Ranking minibinder variants against a DUF6973 protein

The target was a DUF6973 domain-containing protein from Mycobacteriaceae. Its site combined a helical surface, bearing both nonpolar and charged side chains, with a neighbouring loop region.

Target sequence: MSSRSGGRERLNQILAQYQVRDDPGGTVRRAEVGAEELTQTEMQMLLADAARIPEIRDIRDRASAEAVRRFPPPDGRQVDNETDAFRHTYGSALLTRSFGPDWASRFTSAHEGNPDNNRASRAMDLYNNEIGRSIALAHPDASPEAISDLAADAVLNGEAVVVGPDGVSLRWSASGNEV

Starting minibinder, 65 residues: GPKTDRELVEWVLMLYLYGGLTFEEFIEEVEEALRKVKDPFHRKHLEPIYREFRIFLAAQRRAAQ

In silico complex, binder last:
Amino acid sequence: MSSRSGGRERLNQILAQYQVRDDPGGTVRRAEVGAEELTQTEMQMLLADAARIPEIRDIRDRASAEAVRRFPPPDGRQVDNETDAFRHTYGSALLTRSFGPDWASRFTSAHEGNPDNNRASRAMDLYNNEIGRSIALAHPDASPEAISDLAADAVLNGEAVVVGPDGVSLRWSASGNEV
Amino acid sequence: GPKTDRELVEWVLMLYLYGGLTFEEFIEEVEEALRKVKDPFHRKHLEPIYREFRIFLAAQRRAAQ
């Protein structure tokens, strides 16, 4: 862990560097499935690789279930916290394992193009997605269970990022309210 | 409900991703959607989805034998 001053400087660099533009086509949302949305680019990627859709859903469901299991969310909230950081790290690793780093990077970055996504949440997700890709590339023969352990270690060791209590700054995972 | 072919395709995919359907139920929803869309040009948005999933399902059944 960097010093307190160096740690904050790195977090500010991540916040500035890990950004994508709003999807020019906006999002697809259907009231019948609640608040869930896909960006237009995500939709296009899914339709272009339709045979992958069942596995993508299984990965999403697995990442969500494992995130709740390993990092039970306070009050059920799974946004901007360690639950969310694990879900992105693990989900991105599984996508990389199944579809390679280039496709996984494009798909997870497309997800972050939601115009309602704020700057801090976007940086958190993109940075943690990169951690997930790195885990998968470093462990090409790892089972999903082994990848879950590695992703959880990253979160518990303060290597992932989450959004701080002010909603606009980042902090390292598992640091409580400290940098 | 959906008012355009684009909305229909988006609806079916969103229902599959977030609506809790099994793969077989999703195929049934795509088939039902294809029956509701009367303009052949508009059905073209759903046919690739349907074809890919039927091929995938058939391959899974063969691998299980």

All structures and binding effects were computed, not measured.

1. G19S added a small hydroxyl side chain to a loop of the starting binder, which had no reliable pose from which to read contacts. With this change, the binder was predicted to engage the target less readily. The variant had no reliable pose either, leaving the loss unexplained. The start remained the incumbent, the best design so far.

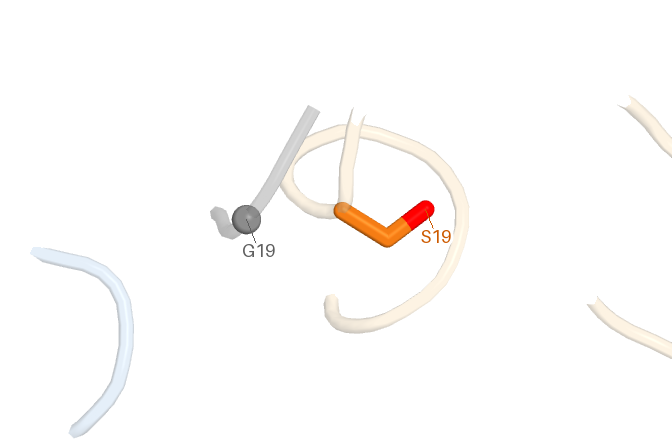
G19S with the old binder laid onto the new pose, the old side chain gray and the new orange; target residues, elsewhere blue, are too distant to be drawn. Here and below, any dashes link polar atoms that lie close in one sampled model; some don't hold up in repeat predictions, and the text doesn't count them.

2. Y18F removed a hydroxyl in helix 1, and F56K put a positive charge in helix 3; the old residues' contacts were unknown. In short, binding was likely better, and this variant became the incumbent. Phe18 packed against the target's Val33, Glu36, Leu38 and Arg60, and Lys56 against its Pro54. A plain ring may have suited that partly nonpolar patch, but neither change was tested alone.

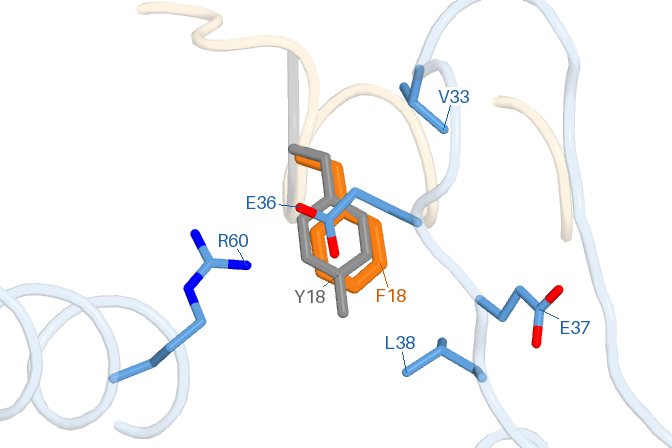
Y18F beside target Val33, Glu36, Glu37, Leu38 and Arg60.

3. E7R, G19S, E52D and K56M came together. Glu7, Gly19 and Glu52 had grazed target Arg30, Val33 and Ala51, respectively, while Lys56 rested on target Pro54. Predicted affinity was severely compromised, and the incumbent stayed. The variant could not be placed with confidence. G19S had already fared poorly alone and may have contributed.

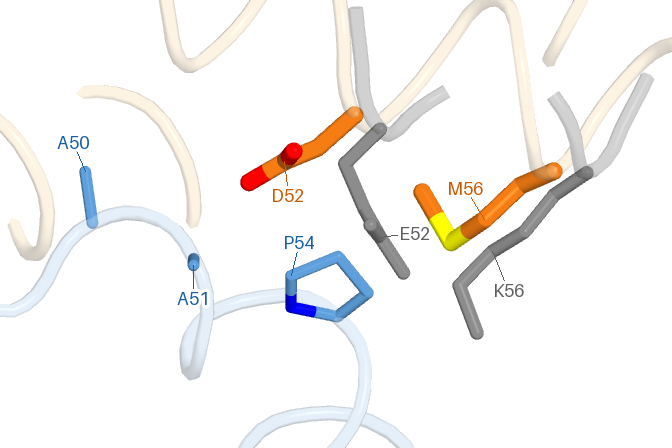
K56M and E52D, laid onto the earlier design's pose, near target Ala50, Ala51 and Pro54.

4. F53L replaced a ring that lay against target Pro54. The variant was expected to bind about as before and was not kept. Leu53 still met Pro54, suggesting that this contact needed no aromatic ring. Elsewhere, binder Glu52 settled against target Ala51, while binder His45 left target Leu47.

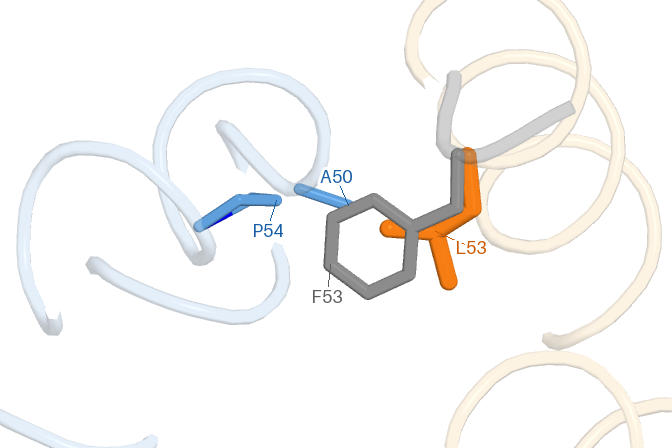
F53L near target Ala50 and Pro54, with the old binder laid onto the new pose.

5. L13I and H45V altered a leucine touching target Met43, Leu46 and Ile53 and a histidine touching target Leu47. The verdict was likely better binding, and both were carried forward. Ile13 retained Met43 and Ile53, and Val45 retained Leu47, though binder Arg6 lost its hydrogen bond to target Gln40. Valine may have matched the nonpolar surface better than histidine, but its share was not isolated.

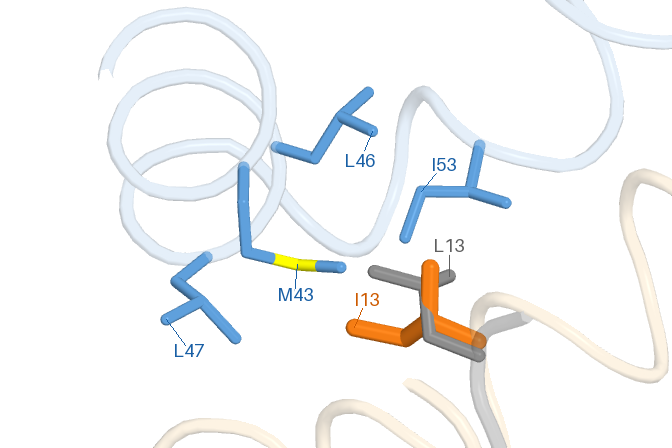
L13I among target Met43, Leu46, Leu47 and Ile53.

6. I49V shortened a side chain resting on target Ala50. Predicted affinity improved, making this the incumbent. Val49 reached both Ala50 and Ala51 of the target, binder Phe53 also met Ala51, and binder Arg6 regained its bond to target Gln40. Less bulk perhaps let helix 3 sit closer to the small alanines in this particular design.

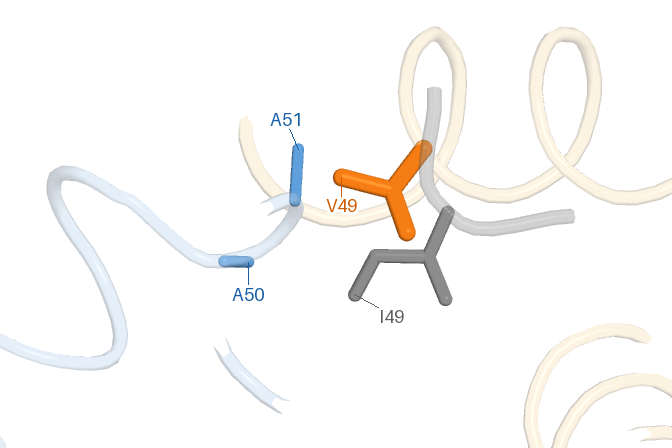
I49V opposite target Ala50 and Ala51.

7. I13N and F18A changed two helix 1 residues. Ile13 had contacted target Met43, Leu47 and Ile53, and Phe18 target Val33, Glu36, Leu38 and Arg60. The variant was predicted to bind far less readily and was dropped. No dependable pose emerged. A polar amide and a lone methyl probably offered too little nonpolar packing, though their effects could not be separated.

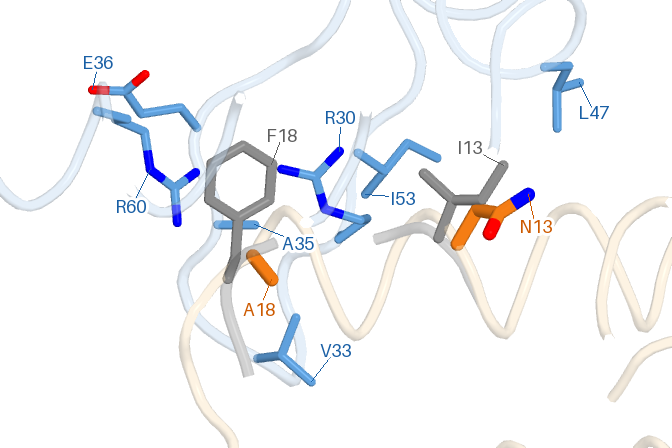
F18A and I13N with target Arg30, Val33, Ala35, Glu36, Leu47, Ile53 and Arg60.

8. F26Y added a hydroxyl to a helix 2 ring that had no consistent target contact. In brief, binding was likely worse, so the incumbent held. Tyr26 only brushed target Ile53, and binder Glu10 lost its packing against target Val28. In this setting, the hydroxyl may have disturbed the fit without finding a useful partner.

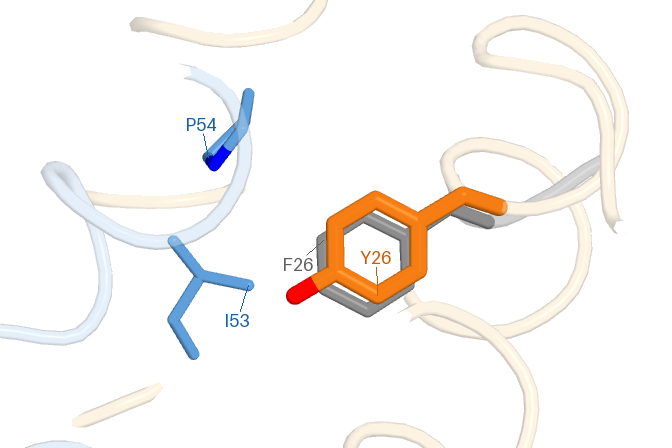
F26Y near target Ile53 and Pro54.

9. M14Y and F18W enlarged two residues facing the target's loop. Met14 had touched target Val28, Arg30, Glu37, Leu38 and Met43, while Phe18 occupied its patch around target Val33. Computed affinity fell sharply, and neither change was kept. The pose became uncertain, possibly because the larger rings crowded the loop.

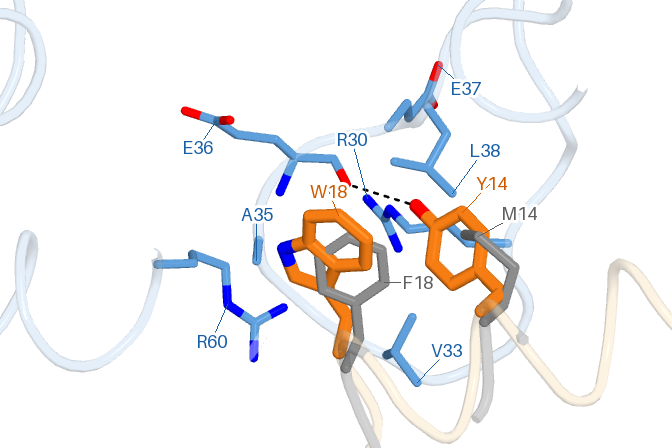
M14Y and F18W with target Arg30, Val33, Ala35, Glu36, Glu37, Leu38 and Arg60.

10. W11D and L21E introduced two acids. Trp11 had packed against target Arg30 and Glu32, hydrogen-bonding to the latter, and Leu21 had made a backbone hydrogen bond to target Arg57. The variant was predicted to bind more readily and became the incumbent. Asp11 lay against Arg30, and Glu21 formed a salt bridge with Arg57, so the pair plausibly helped by complementing the arginines' charge. Other contacts shifted too: binder Arg6 and Phe41 met target Leu47, while binder Phe23 left target Pro54.

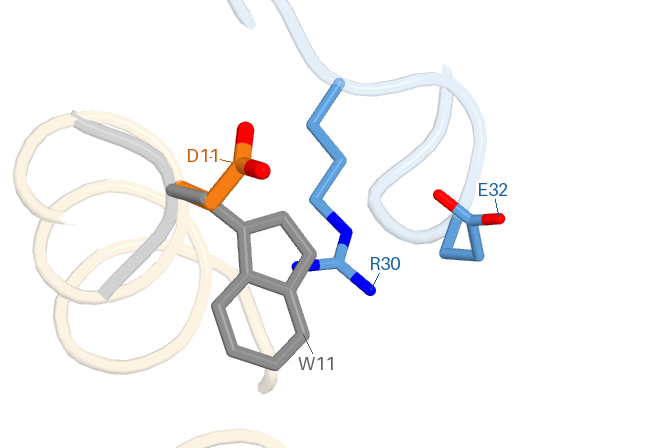
W11D beside target Arg30 and Glu32.

11. I13W, F18H, E29K and V45F spanned all three helices. Ile13 had touched target Met43 and Ile53, Phe18 target Val33, Glu36 and Leu38, and Val45 target Leu47 and Ala50; Glu29 had no lasting target partner. The outlook was for much worse binding, and the incumbent stood. No trustworthy pose remained. Large rings at positions 13 and 45 may have overfilled the interface, but no single change could be blamed.

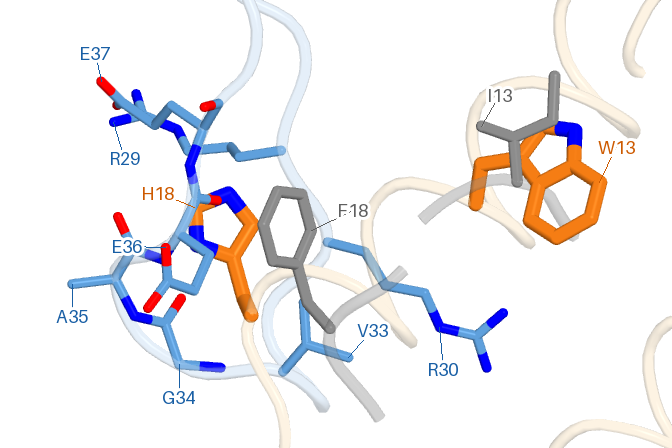
F18H and I13W, laid onto the earlier design's pose, with target Arg29, Arg30 and Val33 through Glu37.

12. Y16I, F26Y, P48D and V49I were combined. Tyr16 had contacted target Ile53, Pro54 and Arg57, while Phe26, Pro48 and Val49 touched target Glu32, Ala50 and Ile53, respectively. Modelled affinity improved, and all four entered the incumbent. Ile16 kept Ile53 and Arg57, including a backbone hydrogen bond to the arginine, and Tyr26 also leaned on Arg57. Asp48 covered target Ala50 and Ala51, and Ile49 target Ala50 and Ile53. Tyr26 and Ile49 had each ranked below an alternative earlier, so either their new surroundings suited them or the other changes outweighed their cost.

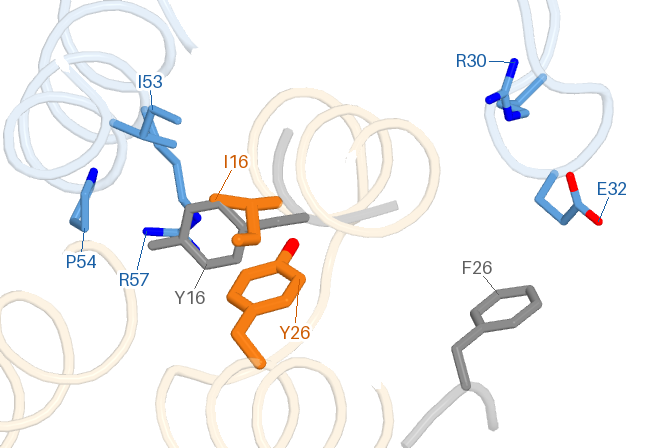
Y16I and F26Y with target Arg30, Glu32, Ile53, Pro54 and Arg57.

13. D11W, F18R, D48I and F53Y followed. Asp11 had formed a salt bridge with target Arg30, and Phe18 had filled its usual patch; Asp48 lay on target Ala50 and Ala51, and Phe53 on target Pro54. The variant was predicted to bind much as before and was not adopted. Trp11 met target Val33, while Arg18 hydrogen-bonded to that valine's backbone and made a backbone hydrogen bond to target Arg57. Ile48 and Tyr53 kept their predecessors' partners. The new contacts may have offset the lost salt bridge and ring packing.

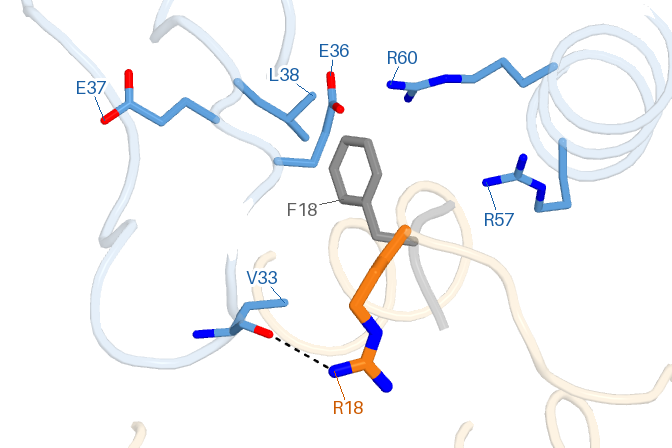
F18R with target Val33, Glu36, Glu37, Leu38, Arg57 and Arg60.

14. E52W and K56E changed helix 3. Glu52 had touched target Ala51 and Pro54, and Lys56 had packed against target Pro54 and Glu55, forming salt bridges with Glu55 and Asp58. In short, binding was likely worse, and the incumbent remained. Trp52 kept only Pro54, and Glu56 made no stable target contact. Reversing the charge beside the target's acids was a plausible cause, although the tryptophan may also have mattered.

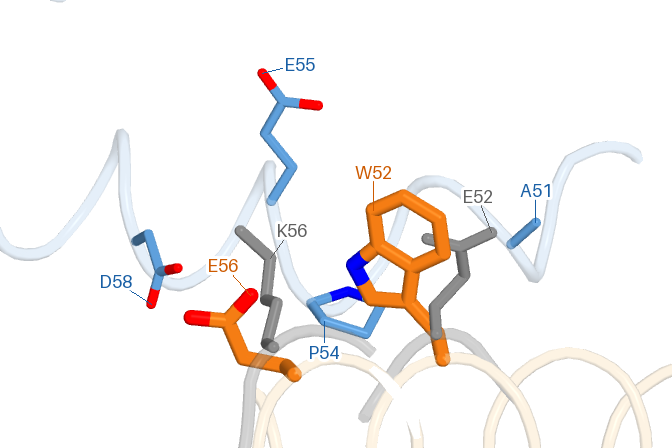
K56E and E52W near target Ala51, Pro54, Glu55 and Asp58.

15. F23Y added a hydroxyl to a helix 2 ring that had only skimmed target Arg57 and Asp58. Predicted affinity improved, and the change was kept. Tyr23 packed against Asp58 and hydrogen-bonded to it. Giving that carboxylate a donor probably outweighed the loss of binder Ile16's backbone hydrogen bond to Arg57.

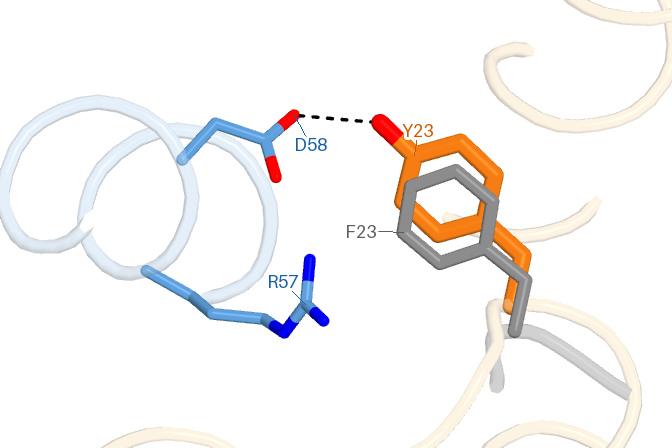
F23Y beside target Arg57 and Asp58.

Variant 15 was the best overall, ranking far above the start with a confidently predicted interface. It carried W11D, L13I, Y16I, Y18F, L21E, F23Y, F26Y, H45V, P48D and F56K, with position 49 back at isoleucine.

Final sequence: GPKTDRELVEDVIMLILFGGETYEEYIEEVEEALRKVKDPFHRKVLEDIYREFRIKLAAQRRAAQ

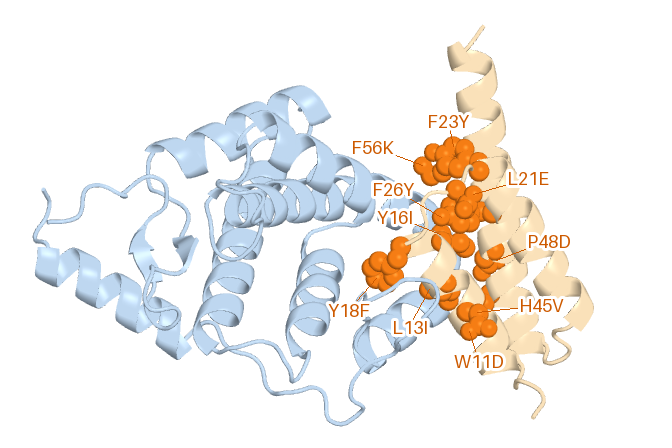
The final complex, with the target pale blue, the binder pale orange and side chains that differ from the start as orange spheres.

The predictions favored a binder with a nonpolar face on helix 1. Its Ile13 lay against target Met43 and Ile53, its Met14 and Phe18 against the loop around target Leu38, and its Ile16 and Leu17 beside target Arg57. On helix 3, they favored modest aliphatic side chains at positions 45 and 49, over target Leu47, Ala50 and Ile53. Binder position 53 accepted either leucine or a ring against target Pro54.

Around that core, the preferred designs matched the target's charges: acids at binder positions 10 and 11 for Arg30, lysine at 56 for Glu55 and Asp58, and a tyrosine donor at 23 for Asp58. The predictions argued against serine at 19 and, on evidence from combined changes only, against an acid at 56, asparagine at 13, and bulky rings at 13, 14 or 45. Alanine, histidine and tryptophan at 18 appeared only in much poorer variants, whereas arginine was tolerated in one combination where it found hydrogen bonds.